# Fitting an antibody Fv to a TPM domain-containing protein

This site on a TPM domain-containing protein posed a mixed chemical problem. Its carboxylates, which are costly to take out of water, lay beside leucine, alanine and phenylalanine side chains, which are favorable to bury. The antibody had to accommodate both. All structures and binding changes described here were predicted by a computational model, not observed in experiments.

Target: MPQDLFTIAQQKEIVAAIKEAERNTSGEIRVHIEKNCKEDVLDHAAFIFDELEMQKTALRNGVLIYLAVEDRKLAILGDAGINLKVPKGFWDEIKDLMISNFKEGKFTEGLSQGIILAGEQLKKHYPHDKHNDENELSDEISFGG

Starting Fv: VH: QVQLQESGPGLVKPSETLSLTCTVSGFSVDAYSLHWVRQAPGKGLEWLGVIYFGIYTRYNTPFTSRLTISVDTSKNQFSLKLSSVTAADTAVYYCARDKKYVLDHWGQGTLVTVSS VL: EIVLTQSPDFQSVTPKEKVTITCRASQSVDNRLHWYQQKPDQSPKLLIKHASTLVSGIPSRFSGSGSGTDFTLTINSLEAEDAATYYCQQSSSRPLTFGQGTKLEIK

The two are predicted to dock like this:
Amino acid sequence: MPQDLFTIAQQKEIVAAIKEAERNTSGEIRVHIEKNCKEDVLDHAAFIFDELEMQKTALRNGVLIYLAVEDRKLAILGDAGINLKVPKGFWDEIKDLMISNFKEGKFTEGLSQGIILAGEQLKKHYPHDKHNDENELSDEISFGG
Amino acid sequence: QVQLQESGPGLVKPSETLSLTCTVSGFSVDAYSLHWVRQAPGKGLEWLGVIYFGIYTRYNTPFTSRLTISVDTSKNQFSLKLSSVTAADTAVYYCARDKKYVLDHWGQGTLVTVSS
Amino acid sequence: EIVLTQSPDFQSVTPKEKVTITCRASQSVDNRLHWYQQKPDQSPKLLIKHASTLVSGIPSRFSGSGSGTDFTLTINSLEAEDAATYYCQQSSSRPLTFGQGTKLEIK
Repeated sequence: MPQDLFTIAQQKEIVAAIKEAERNTSGEIRVHIEKNCKEDVLDHAAFIFDELEMQKTALRNGVLIYLAVEDRKLAILGDAGINLKVPKGFWDEIKDLMISNFKEGKFTEGLSQGIILAGEQLKKHYPHDKHNDENELSDEISFGG
Repeated sequence: QVQLQESGPGLVKPSETLSLTCTVSGFSVDAYSLHWVRQAPGKGLEWLGVIYFGIYTRYNTPFTSRLTISVDTSKNQFSLKLSSVTAADTAVYYCARDKKYVLDHWGQGTLVTVSS
Repeated sequence: EIVLTQSPDFQSVTPKEKVTITCRASQSVDNRLHWYQQKPDQSPKLLIKHASTLVSGIPSRFSGSGSGTDFTLTINSLEAEDAATYYCQQSSSRPLTFGQGTKLEIK
């Protein structure tokens, strides 16, 4: 089970990073974790995005971070409300940070640092507005088989 | 409810660009993965490409240099452009919605004939 | 690219008979194999998804089975309205590919 790859403390660290990132941006971040990805990682991440119904936020502001731990495959998908305003290549620095940690087996650190960086970078385009923002997606980690 | 409808010219001259539009209703064009599939007369089905959530495109390899899929969210439409057409591109063209890896709804199809 | 080979290419059948159509994939597609019905001058219609899940609104005489490389569509008591061409399609990898089709005609 992919949740067995992370301790309770590690899972809480990742969730805390999500909450910290969402403090800085109106973007709504979810993390989905699997052991392996036998297909193209972008294609599979699109399927997971639909499974989690992430396109159903009012602002179309969902961000999926998909990780296959054993295959070390990573994808980041932003919904239409995110992608229309961010520049081309926006995710590259964030992905590079995560991947460099994953190569050293530092998955919790890579995810947490990458999530926080994503929140800081998204703030430039989608700053958090505490009076008008509503969190529509769960901050809990999604695990798949 | 969920509907897809293809539109565009039925006749295109060789070497020109085939341009089609799919108008969708019952869902937002950028909320799903949307595909183009064609069927030459009397032949089977051929996948052309997909746009994921109005953003990420993938094309079948023979079409990579000629095919463009794009979206217009203000009109709830997505489009196909196929450049440098020949008689081999004569087919019925379908748009289809992807839900969880399955093409669950298809348009009626529109015949495009490539002829001088 | 994954090639799907259907058998038979066509079949002439009597109403109320059981009909079996097979689809063989050139490599494993797990359960990501779907079946469509296409009547003349109509678009394809999804019948079975993920090898064996019957789509809502499709008559229970249709069923699917198989996994990996060998799949079967079954029509347990053929009705005249089932005269059509049937296609399998895989969604395991890009490009998406379809079988060549199986045409059923009524005797």

The prefixes H: and L: mark the antibody's heavy and light chains, and residues without a prefix belong to the target. Numbering is sequential along each chain. Each round mutated the parent, the best design up to that point, and was compared with it.

## Round 1: H:K99Q

H:K99Q left predicted binding about the same, and the parent was kept. This CDR-H3 lysine had only grazed D50, and glutamine found no lasting partner. The pose shifted, with H:F53 reaching Q55 and R60 while H:Y52 let go of D43, changes that may have offset each other.

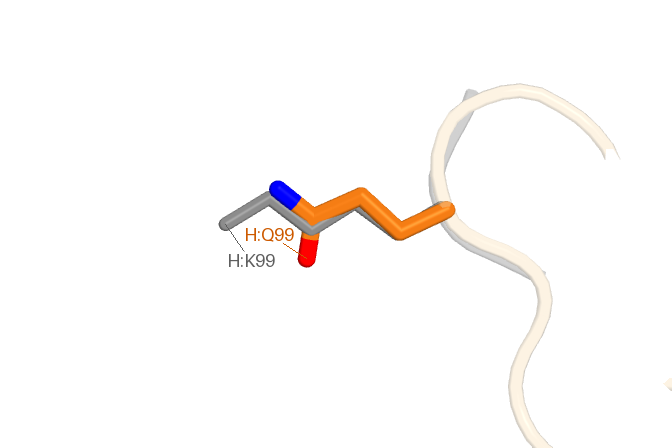
H:K99Q is shown with the parent laid onto the new pose, the old side chain gray and the new one orange, while target residues, blue in other close-ups, are too distant to appear. Throughout, dashed lines are the polar contacts of just the one model drawn; the discussion ignores those that don't recur across predictions.

## Round 2: H:K100D

H:K100D was strongly disfavored by the calculation and was dropped. In CDR-H3, the lysine had rested against D50 and E51, with a hydrogen bond from its backbone to D50. The variant could not be placed reliably, plausibly because its new carboxylate repelled these acids.

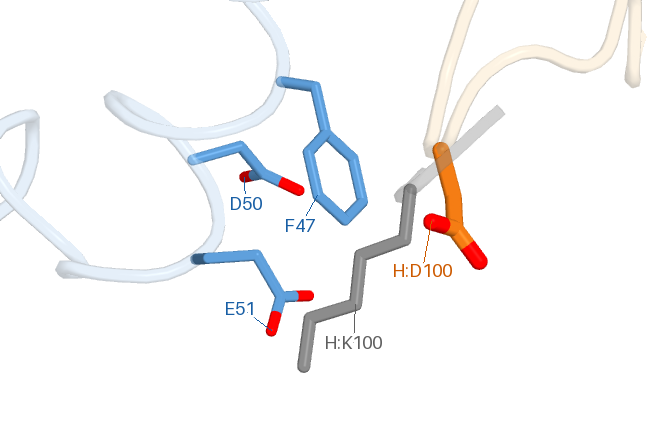
H:K100D is shown with target residues F47, D50 and E51.

## Round 3: H:R58Y

H:R58Y gave a large predicted loss, so the parent stayed. The CDR-H2 arginine had formed salt bridges with D40 and D43, which neutral tyrosine cannot make. Lost charge pairing was a likely cause, although the variant's binding geometry was uncertain.

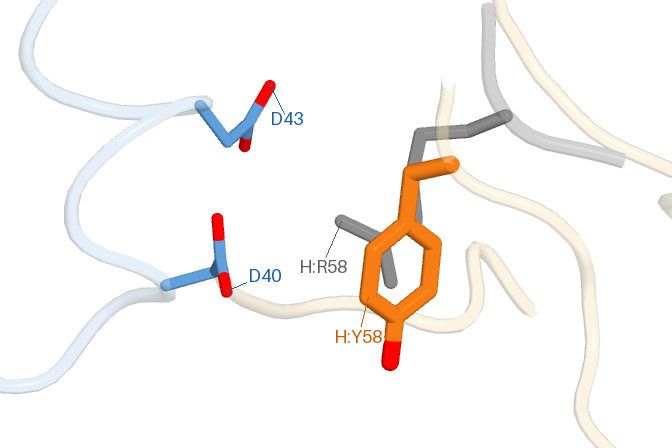
H:R58Y is shown beside D40 and D43 of the target.

## Round 4: H:Y52L + H:R58D

With H:Y52L + H:R58D, the Fv was predicted to bind far more weakly, and neither mutation was kept. H:Y52 in CDR-H2 had hydrogen-bonded to D43 and touched A46. Leucine removed its ring and hydroxyl, while H:D58 put an acid where arginine had paired with D40 and D43. No dependable pose emerged, and either change could have been responsible.

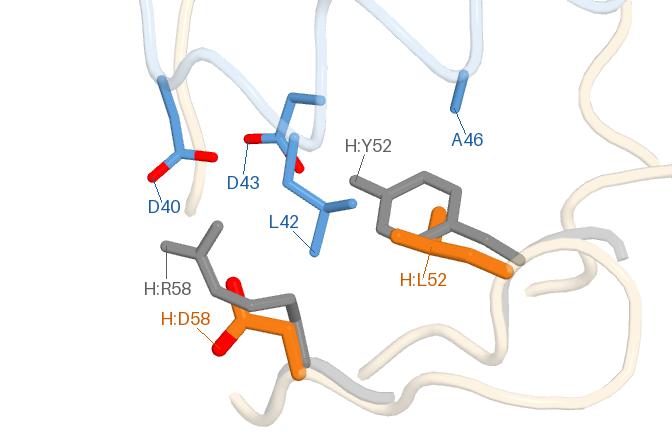
H:Y52L + H:R58D is laid onto the parent's pose, near D40, L42, D43 and A46.

## Round 5: H:G54V

H:G54V brought a predicted gain, and the variant became the parent. The CDR-H2 glycine had made no stable contact, whereas valine nestled against F49, L77 and D79 and hydrogen-bonded to N83 through its backbone. Neighboring H:F53 left A46 and gained D50, Q55 and a backbone hydrogen bond to R60. Covering nonpolar surface probably helped, though the surrounding rearrangement may also have mattered.

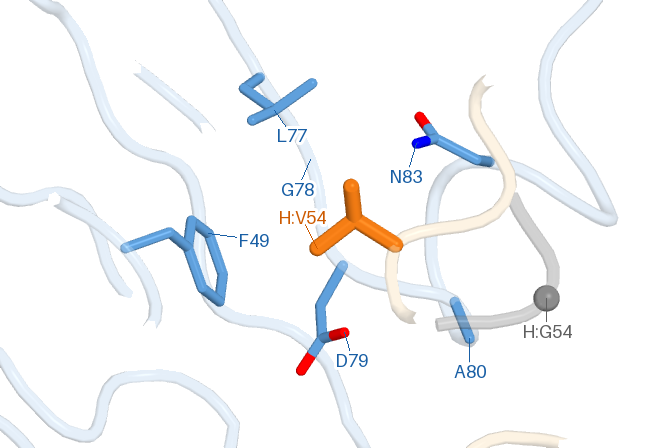
H:G54V is shown among F49, L77, D79, A80 and N83, with the previous parent laid onto the new pose.

## Round 6: H:D98R

The modelled interaction got much weaker with H:D98R, which was discarded. The CDR-H3 aspartate had no persistent target partner and the variant had no trustworthy pose, so contacts did not explain the loss. The charge reversal may have disturbed the loop itself.

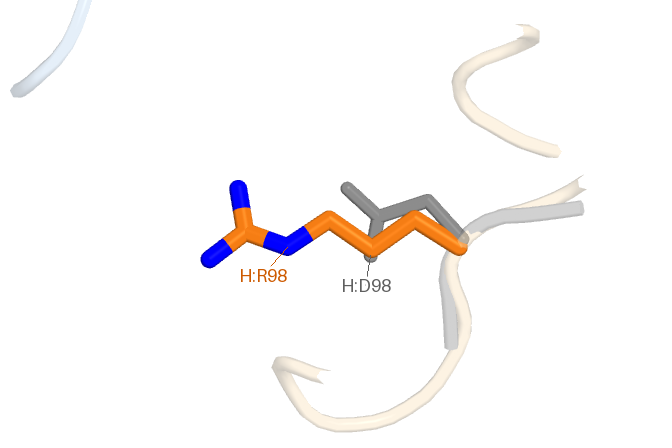
H:D98R is laid onto the parent's pose, with no target residue close enough to draw.

## Round 7: H:D30T + H:V54G

H:D30T + H:V54G was roughly neutral in the calculation, so the parent retained H:D30 and H:V54. In CDR-H1, threonine replaced the salt bridge to R60 with a hydrogen bond, kept the backbone bond and touched A80. Glycine gave up the valine's contacts, but H:I55 regained N83 and H:Y56 regained L77. The threonine or this repacking may have compensated for the missing valine.

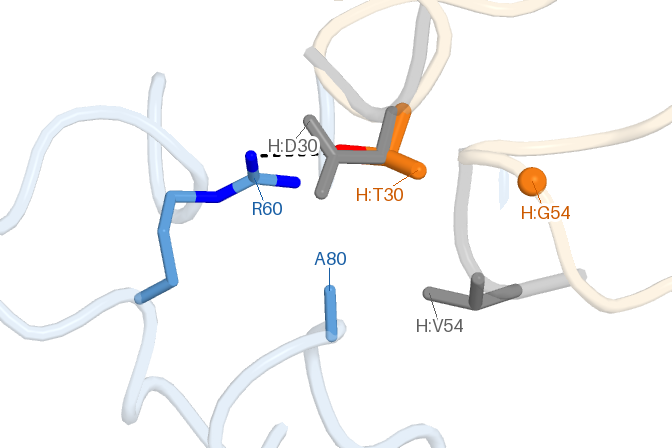
H:D30T + H:V54G is shown with R60 and A80, the parent laid onto the new pose.

## Round 8: H:F53W + H:I55K

A large predicted loss followed H:F53W + H:I55K, and the pair was dropped. In CDR-H2, H:F53 had lain against F49, D50 and Q55, and H:I55 against A80 and L84. The variant's placement was unresolved. Tryptophan may have been too bulky, or lysine's charge poorly suited to a nonpolar patch.

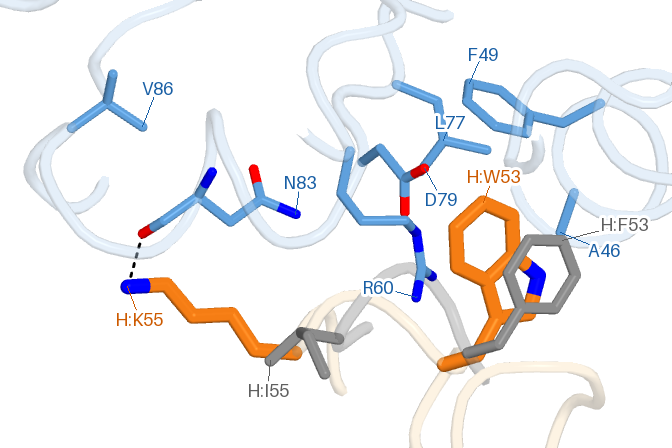
H:F53W + H:I55K is shown with A46, F49, R60, L77, D79, N83 and V86.

## Round 9: H:S33R + L:S92R

H:S33R + L:S92R was favored by the calculation, and both mutations were carried forward. In CDR-L3, serine had scarcely reached E39, whereas the longer, positive L:R92 formed a salt bridge with it. Position H:33 in CDR-H1 had no consistent contact before or after. The pose also moved, bringing H:F53 to L77 and N83. The new bridge was a plausible contributor, but neither mutation was tested alone.

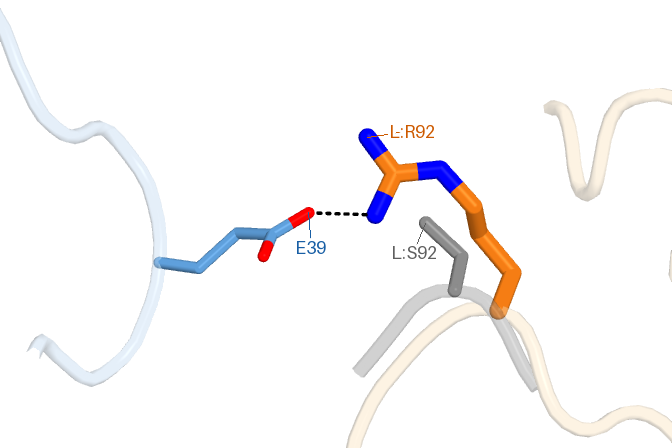
L:S92R is shown with target residue E39.

## Round 10: H:F53H + L:R94H

The H:F53H + L:R94H variant was predicted to bind much more weakly and was set aside. H:F53 had covered F49 and L77, while L:R94 in CDR-L3 had formed salt bridges with D40 and D43. Histidine is more polar than phenylalanine and shorter than arginine, so it may have fitted either site poorly. Without a reliable pose, the cause remained open.

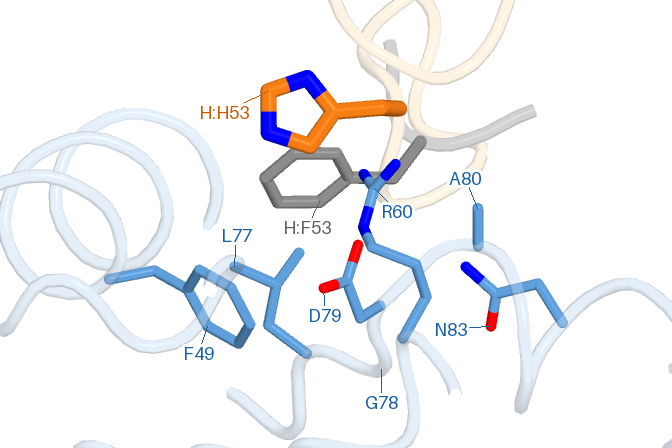
H:F53H is laid onto the parent's pose, near F49, R60, L77 and N83.

## Round 11: H:Y56W + H:R58H

The calculation heavily disfavored H:Y56W + H:R58H, leaving the parent in place. H:Y56 in CDR-H2 had sat against L42, L77 and N83 and hydrogen-bonded to the G78 backbone. Tryptophan is larger and lacks the hydroxyl, and mostly neutral histidine was unlikely to replace the H:R58 bridges to D40 and D43. The model could not settle on a binding mode.

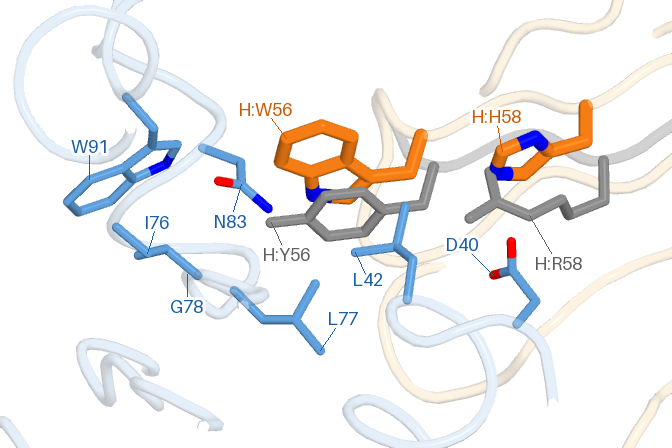
H:Y56W + H:R58H is shown with D40, L42, I76, L77, G78, N83 and W91.

## Round 12: H:Y56S + L:R94H

H:Y56S + L:R94H made the modelled interaction far weaker and was not kept. The new contacts could not be assigned, but serine was probably too short to span L42, L77 and G78 as tyrosine had. L:R94H again replaced the arginine beside D40 and D43, and its share of the loss was unknown.

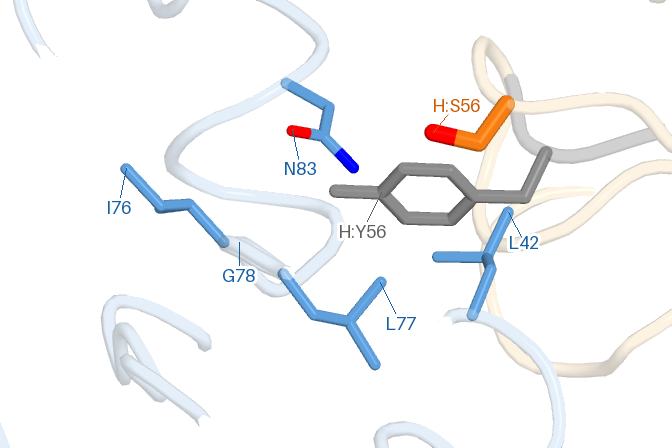
H:Y56S is shown with L42, I76, L77, G78 and N83.

## Round 13: L:S93F + L:R94L

With L:S93F + L:R94L, the Fv was predicted to bind more tightly and became the parent. In CDR-L3, phenylalanine lay against K38 and E39, where serine had made no lasting contact. Leucine still touched D40 and D43, without arginine's salt bridges. Meanwhile, H:R33 gained a salt bridge to D43 and H:R58 lost its own to that residue. Added packing may have paid off because D43 kept a positive partner, though the mutations were not separated.

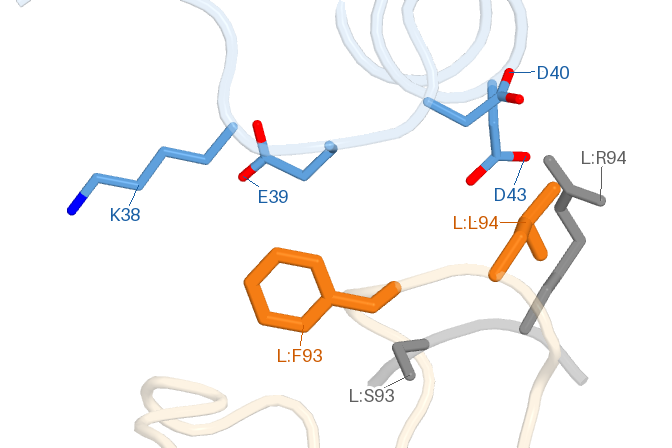
L:S93F + L:R94L is shown with K38, E39, D40 and D43.

## Round 14: H:Y56I + L:R92Y

H:Y56I + L:R92Y produced a large predicted loss and was discarded. Isoleucine lacked the ring and hydroxyl that H:Y56 had presented to L42, L77 and G78. Tyrosine at L:92 removed a positive charge near K38, but also the means to form a salt bridge with E39. The pose was uncertain, and either mutation could have hurt.

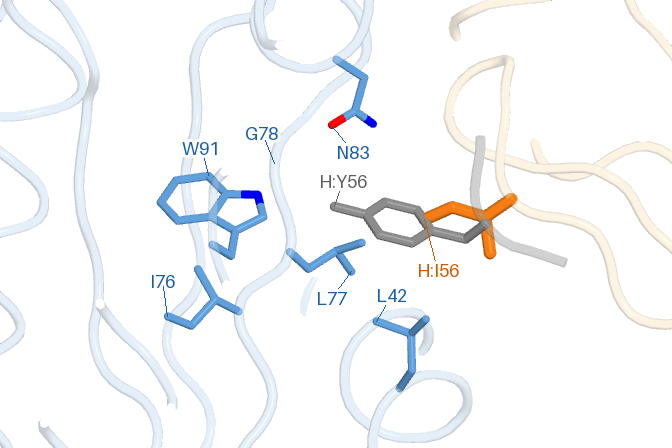
H:Y56I is shown with L42, I76, L77, G78, N83 and W91.

## Round 15: H:Y52R + H:Y56F

H:Y52R + H:Y56F was strongly disfavored by the calculation, and the parent stood. H:Y52 had contacted L42 and A46 and hydrogen-bonded to the L42 backbone. In a shifted pose, arginine instead paired with D50 and D79, close to the like-charged R60. H:F56 touched A46, having lost tyrosine's packing site and its bond to G78. The new salt bridges apparently did not repay the displaced aromatic contacts.

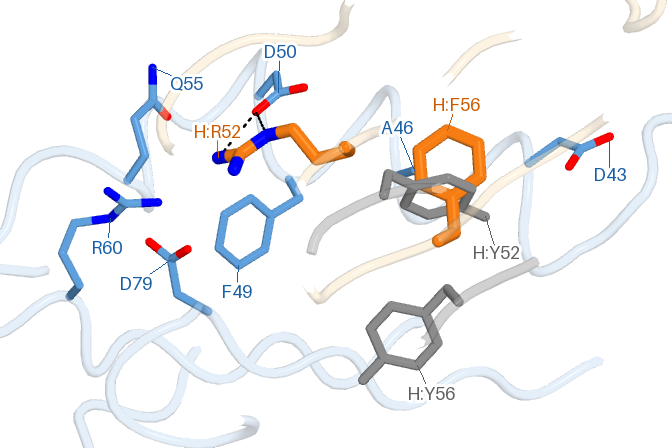
H:Y52R + H:Y56F is shown with D43, A46, F49, D50, Q55, R60 and D79.

## The resulting design

The best design came from round 13 and carried H:S33R + H:G54V + L:S92R + L:S93F + L:R94L. It was predicted to bind far more tightly than the starting Fv, with a confidently modelled interface.

Final Fv: VH: QVQLQESGPGLVKPSETLSLTCTVSGFSVDAYRLHWVRQAPGKGLEWLGVIYFVIYTRYNTPFTSRLTISVDTSKNQFSLKLSSVTAADTAVYYCARDKKYVLDHWGQGTLVTVSS VL: EIVLTQSPDFQSVTPKEKVTITCRASQSVDNRLHWYQQKPDQSPKLLIKHASTLVSGIPSRFSGSGSGTDFTLTINSLEAEDAATYYCQQSRFLPLTFGQGTKLEIK

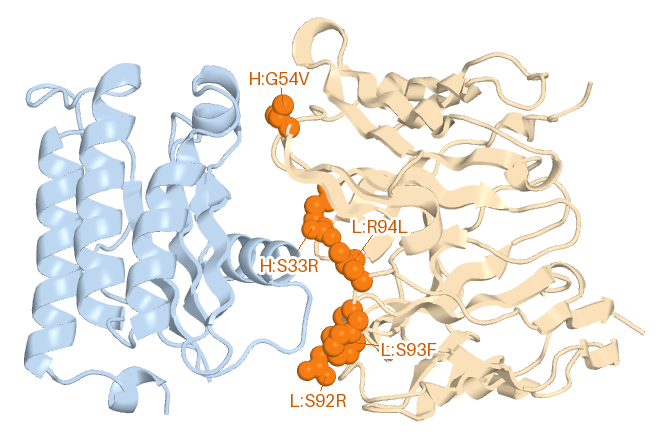
The whole final complex is shown with the target pale blue, the Fv pale orange and side chains that differ from the start as orange spheres.

## What the predictions favored

The predictions favored an aromatic and nonpolar CDR-H2. H:Y52 and H:Y56 combined packing around L42 with hydrogen bonds to the target backbone, H:F53 covered F49, and H:I55 met N83. H:V54 ended against A80 and L84, although glycine did about as well when paired with H:D30T.

Around this core, the preferred design matched charges: H:R33 with D43, H:R58 with D40, H:K100 with D50, L:R92 with E39, and H:D30 with R60. Not every position facing an acid needed a charge, since nonpolar L:F93 and L:L94 were favored together. H:Y101 and L:R32 covered F47 but were never varied.

The clearest things to avoid were charge reversal at H:D98 or H:K100 and replacement of H:R58. Every variant altering H:Y52, H:F53, H:I55 or H:Y56, or placing histidine at L:94, also gave a large predicted loss. Those mutations always came in pairs, so the calculations supported keeping the CDR-H2 core without establishing each residue's share.